User: What surface of the target, a GatB/YqeY domain-containing protein, does this 79-residue minibinder cover?

Target sequence: MSIVTQMKADRILARTTDKGAFALLTNIIGEFDLARTQKANLNKSEDDIMINIVKIGIAHAKEELDSLKKVNASISKCERAMRDITTLEKYLPEMLSEDDLRAIAEEFALTGKKMPDMMKHLKAEYPNQYDGKLASTIAKEILN

Starting binder: SSIKEELIEFIKRLAELSDDEVISKYLKLLMSIARKYDEESIPEKFEEEKKKFEESGDEDGYDLVIALQQEMEKAKKNQ

Backbone model:
């Protein structure tokens, strides 16, 4: 079952059981609907488009949570951000950790391979299973 | 408890919480199917209803059937 289909089903249940999740998933699905009409996304699968939107949503929620903590915002606002992160994380495939990415980069370094080789490998072998910015940062650090 | 019993209990909980007239109507329909048919027949009957929702363009009904199918799959994994 696709991530998009699963999220739509989760949203209809959340309409009854979890109004916060319902609002969140309504917004995420709306962003997906808009994104799939864009020229840059015409050759991407629905799952690839949705995973990217979910990753951005998690990043925004983490940034919001960090900002809320710095100003001692209400417990309820922090809890909402944390629940949003938890809700969205379930739509991501199993992700390579920073340690996993470093191990891959070190193996490539030992064989004389470079950053483009690692990025190509990740795209082919671990589609949607890694943070692209983190992977490129690690590859630059280790493979140059 | 059986997968059928878990599904029926799940639909009951949703129906008790629902304040949406359309969702409540679909829960009653899907509950009647879950109670009427043997456990092995329920998946096919839900597929039939899903196709009807798809053909009529009823996204809420379609998505609700998907959600119940997912609950049946979760129940199978817990056995």

Advisor: It covers a mostly helical stretch at the start of the target chain. There, nonpolar A9, I12 and L13 lie among the polar and charged T5, Q6, K8, D10, R15, T16 and T17, with M1 in a nearby loop. The binder meets this surface mainly with its first and fourth helices. All structures and outcomes here are computed, so each verdict reflects a prediction and no measured affinity.

Each trial mutates the running best, initially the starting binder, and is compared with it. Mutations always refer to the binder.

User: What does L64N do in the first trial?

Advisor: It is predicted to be harmful. The binder's L64, on helix 4, only brushes target I12 and L13, and with asparagine the complex has no reliable pose. A polar amide may be a poor neighbor for those nonpolar side chains.

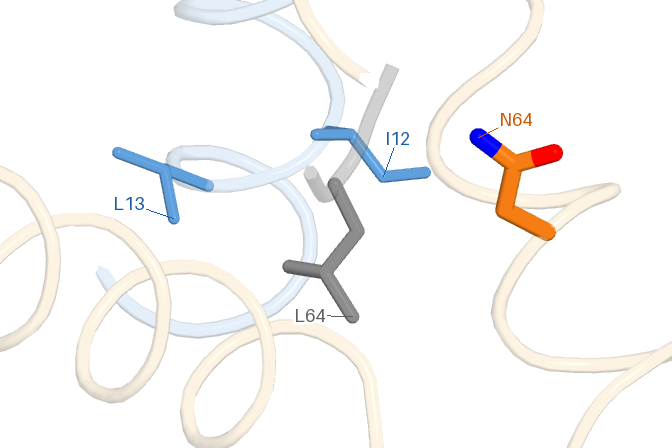
L64N laid onto the earlier pose near target I12 and L13, with the old side chain gray, the new one orange and target residues blue. Throughout, dashed lines are the polar contacts of just the one model drawn; some don't hold up in repeat predictions, and the text doesn't count them.

User: And L64F at the same position?

Advisor: This too is predicted to be harmful. Phenylalanine keeps the position nonpolar beside target I12 and L13, yet the binder cannot be placed with confidence. Hydrophobicity alone is evidently insufficient here, and the starting binder stays.

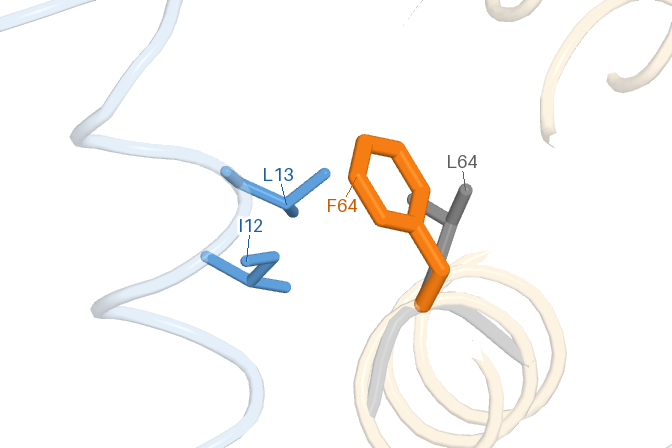
L64F laid onto the earlier pose, with target I12 and L13.

User: How does S18M fare?

Advisor: The prediction is that it is harmful. The binder's S18 sits in a loop and grazes target T16, while the methionine variant has no dependable pose. Small polar residues often suit turns, but so light a contact does not explain the result.

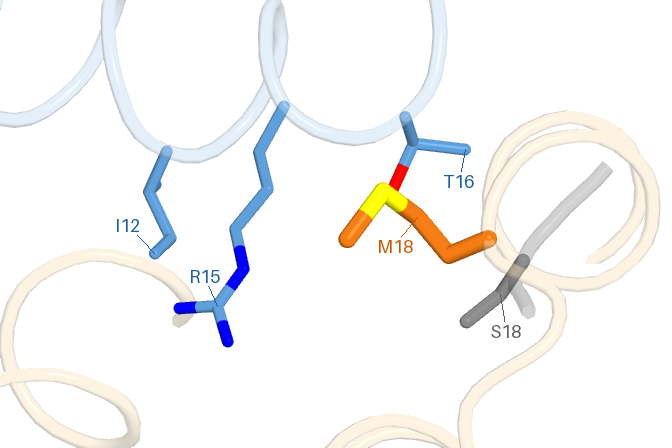
S18M laid onto the earlier pose, with target I12, R15 and T16.

User: What about F10L?

Advisor: F10L is predicted to be harmful. On binder helix 1, F10 rests against target L13, and with leucine the placement becomes uncertain. The broad ring may cover L13 in a way the smaller side chain cannot.

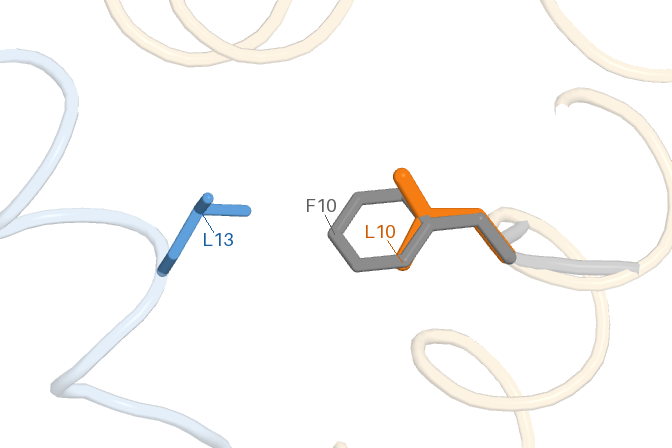
F10L laid onto the earlier pose, with target L13.

User: What happens with L14I?

Advisor: It is predicted to be helpful, and becomes the running best. The binder's L14, on helix 1, lies against target L13 and T16, whereas isoleucine keeps only T16. Branching closer to the backbone may give a neater fit, though the contacts do not account for the gain.

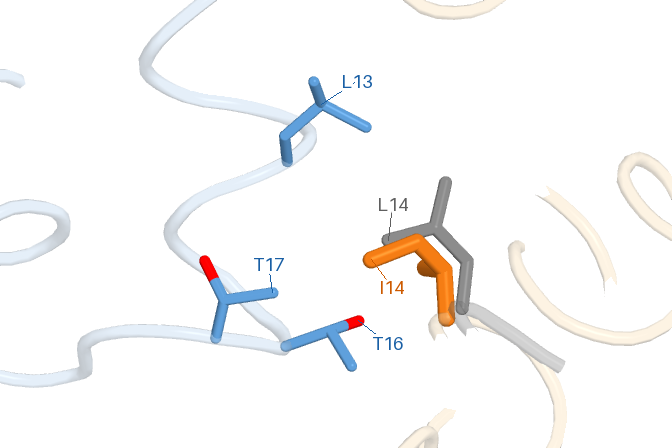
L14I, with target L13, T16 and T17.

User: How does L17F compare with that design?

Advisor: It is predicted to be very harmful. The binder's L17, also on helix 1, just reaches target T16, and phenylalanine leaves no trustworthy pose. A rigid ring may be hard to accommodate at this polar edge.

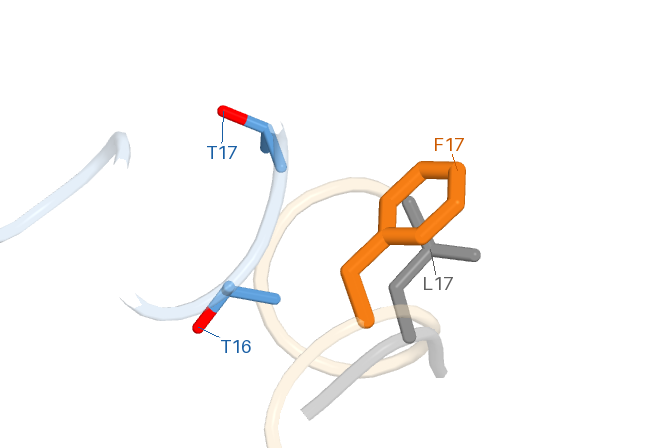
L17F laid onto the earlier pose, with target T16 and T17.

User: What comes of F10H+L64Y+A67V?

Advisor: Together they are predicted to be strongly harmful. Beforehand, binder F10 contacts target L13, binder L64 skims target I12 and L13, and binder A67, on helix 4, sits against target A9 and L13. Afterward the pose is unresolved. Histidine and tyrosine bring polar groups to a nonpolar patch, and valine favors helices less than alanine, but none can be singled out.

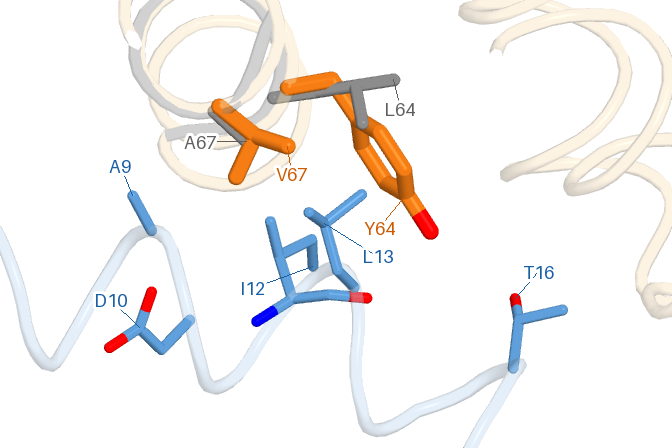
A67V and L64Y laid onto the earlier pose, with target A9, D10, I12, L13 and T16.

User: And D60I?

Advisor: A markedly harmful change is predicted. The binder's D60, on helix 4, lies against target I12 and forms a salt bridge with target R15. Isoleucine cannot pair with that positive charge, which may be why no convincing pose emerges.

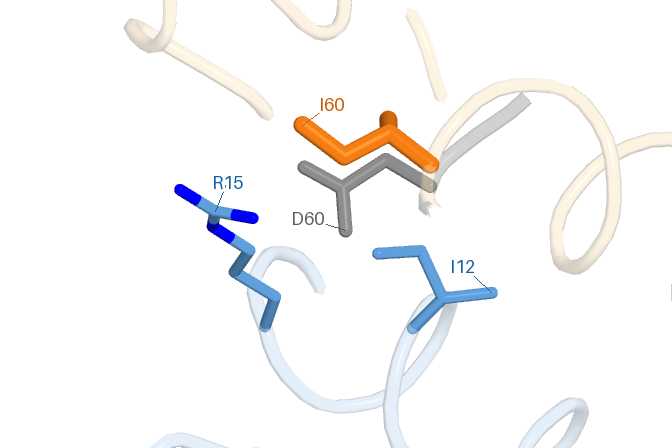
D60I laid onto the earlier pose, with target I12 and R15.

User: What is the outcome of D63A+L64E+Q70R?

Advisor: The set is predicted to be very harmful. Along binder helix 4, D63 contacts target K8 and I12, L64 brushes target I12 and L13, and Q70 meets target M1. The variant has no reliable placement. Glutamate beside nonpolar residues is one plausible cost, but the shortened side chain at 63 or the new charge at 70 could also matter.

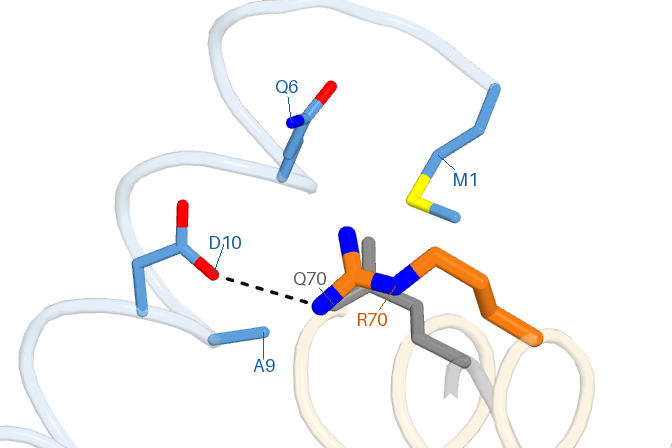
Q70R, with target M1, Q6, A9 and D10.

User: What does Q70H do alone?

Advisor: It is predicted to be harmful. Glutamine lies against target M1, while histidine leaves the pose in doubt. Its ring may adapt less readily to this end of the site.

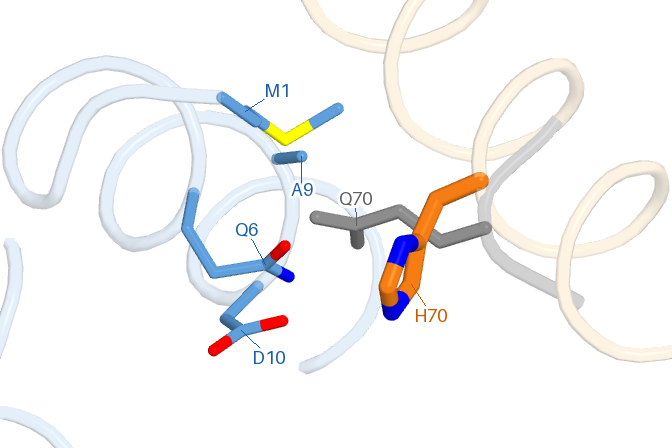
Q70H, with target M1, Q6, A9 and D10.

User: How about D63L?

Advisor: D63L is predicted to be very helpful, and joins L14I in the running best. Leucine keeps aspartate's contacts with target K8 and I12 and adds target A9. The likely benefit is that a nonpolar side chain replaces a charge against A9, I12 and the hydrocarbon stem of K8.

The interface also shifts. Binder L17 settles against target T16, binder D60 loses its packing on target I12 and its salt bridge with R15, and binder I66 leaves target T5. That bridge therefore seems dispensable in this design.

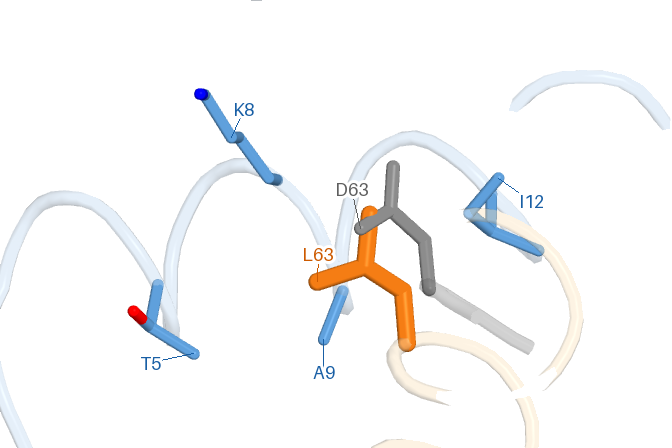
D63L, with target T5, K8, A9 and I12.

User: What follows from I14V+I23D+L27Y?

Advisor: This combination is predicted to be severely harmful. At binder position 14, packing against target T16 fades to glancing contacts with L13, T16 and T17. On binder helix 2, I23 rests on target I12, but aspartate only grazes target R15. Binder L27 has no consistent target contact, and tyrosine merely brushes target L13. Lost nonpolar packing may contribute, though the mutations cannot be separated here.

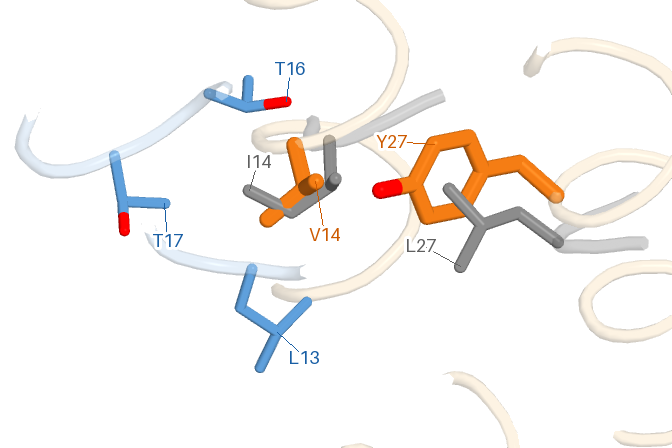
I14V and L27Y, with target L13, T16 and T17.

User: And Q70T?

Advisor: It is predicted to be harmless, leaving the result about level. In the running best, binder Q70 lightly touches target M1, Q6 and D10, while threonine forms a hydrogen bond to Q6. An exposed hydrogen bond competes with water and may bring little net gain. Glutamine stays.

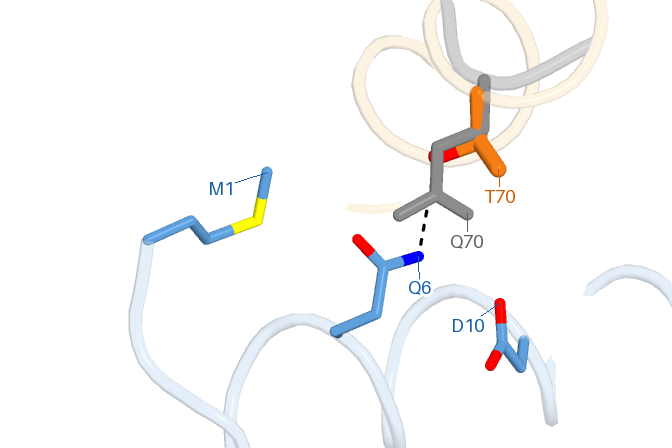
Q70T, with target M1, Q6 and D10.

User: What does Y62F do?

Advisor: The prediction is a harmless, essentially neutral swap. Either ring, on binder helix 4, only skims target T5, so the hydroxyl appears to contribute little. The running best keeps tyrosine.

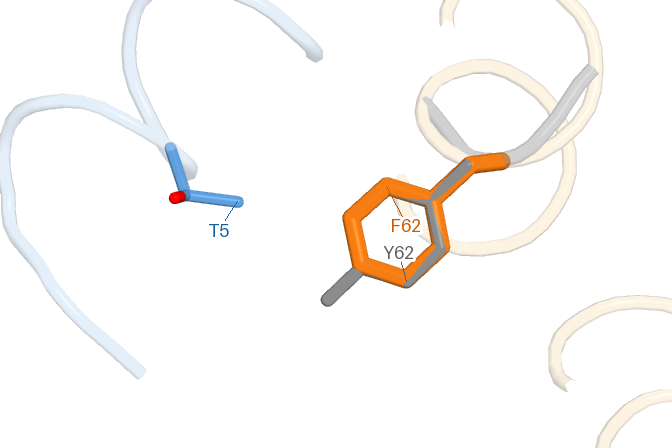
Y62F, with target T5.

User: How does I66F turn out?

Advisor: It is predicted to be very harmful. On binder helix 4, I66 contacts target M1 and A9. Phenylalanine keeps those and adds target T5 and Q6, but binder I23 loses target I12. The larger ring may shift the binder away from its fit elsewhere, so a residue that touches more need not improve the design.

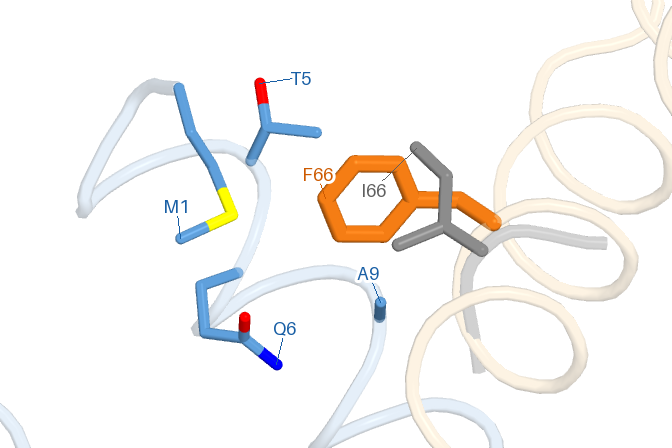
I66F, with target M1, T5, Q6 and A9.

User: What about L63Y?

Advisor: L63Y is predicted to be harmless, with no clear gain. Tyrosine keeps target K8 and A9 and trades I12 for T5. Binder D60 regains its bridge to target R15, binder L64 packs against target I12, and binder I66 returns to target T5. Meanwhile, binder L17 loses target T16 and binder I23 loses target I12.

These changes seem to cancel, suggesting that position 63 accepts different sizeable, uncharged side chains. Leucine remains.

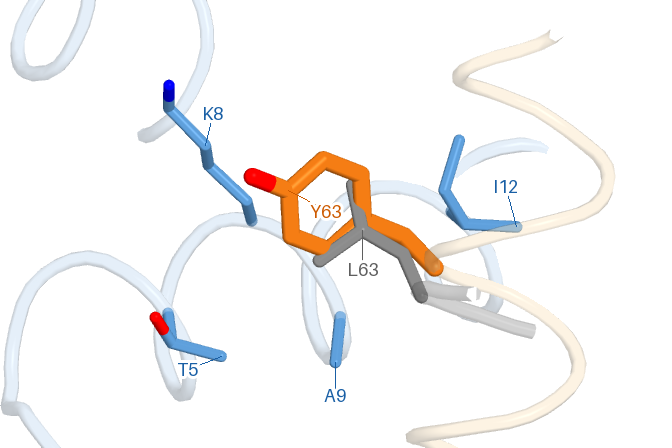
L63Y, with target T5, K8, A9 and I12.

User: What is the verdict on L17Q+L64W+A67L?

Advisor: The trio is predicted to be helpful, and all three enter the running best. Binder W64 sits firmly against target I12 and L13, which leucine only brushed. Binder L67 keeps alanine's contacts with target A9 and L13 and adds I12. Binder Q17 gives up packing on target T16 for light contact with T16 and T17. Elsewhere, binder I14 gains target L13, binder I23 loses target I12, and binder I66 loses target A9.

Fuller coverage of the nonpolar patch is a reasonable explanation, but no single mutation earns the credit. Since phenylalanine at 64 is predicted to be harmful in the starting binder, tryptophan's fit may depend on its shape or its changed neighbors.

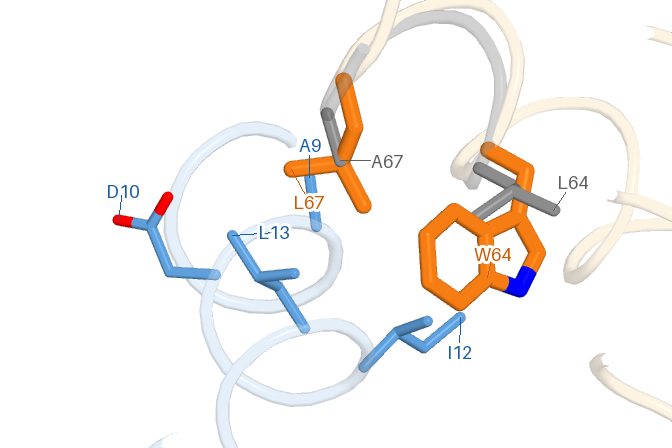
A67L and L64W, with target A9, D10, I12 and L13.

User: And L27Y by itself?

Advisor: It is predicted to be strongly harmful. Neither side chain at this helix 2 position holds a steady contact with the target, yet binder W64 loses target L13. The effect is probably indirect, perhaps through disturbed packing between the binder's helices.

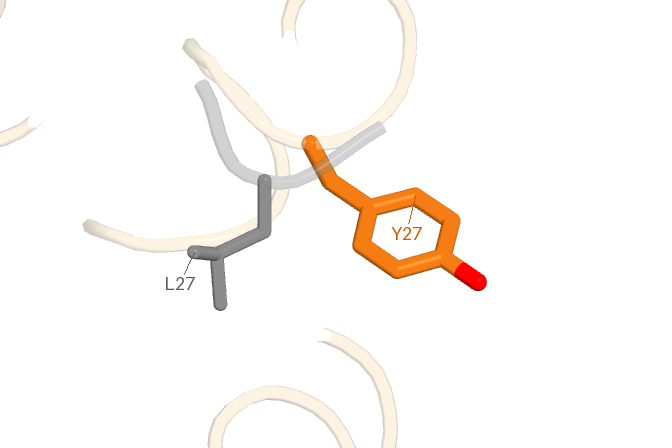
L27Y, with no target residue close enough to be drawn.

User: Which design is best overall?

Advisor: The one carrying L14I+L17Q+D63L+L64W+A67L. It is predicted to be far better than the start, and its modelled interface is confident.

Final binder: SSIKEELIEFIKRIAEQSDDEVISKYLKLLMSIARKYDEESIPEKFEEEKKKFEESGDEDGYLWVILLQQEMEKAKKNQ

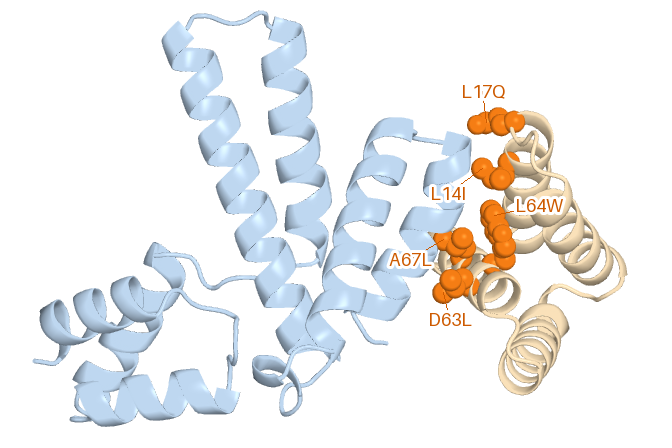
The whole final complex, with the target pale blue, the binder pale orange and side chains that differ from the start as orange spheres.

User: What does this target want from a binder?

Advisor: The predictions favor nonpolar coverage of target A9, I12 and L13. Binder helix 4 supplies it through leucine at 63, where tyrosine does about as well, and through W64 and L67, which are supported only in combination with Q17. From binder helix 1, F10 covers target L13 and I14 covers target L13 and T16. Binder I66 rests on target M1.

Around the rim, they favor polar partners. In the final model, binder D20 forms a salt bridge with target R15, binder E59 forms one with target K8, and binder Q70 hydrogen-bonds to target Q6, with threonine an acceptable alternative. Binder D60 lies against target I12.

On the binder, the predictions argue against aspartate at 63, asparagine or phenylalanine at 64, leucine at 10, methionine at 18, isoleucine at 60, histidine at 70, and phenylalanine at 17 or 66. They also favor keeping L27, even though it has no steady contact with the target.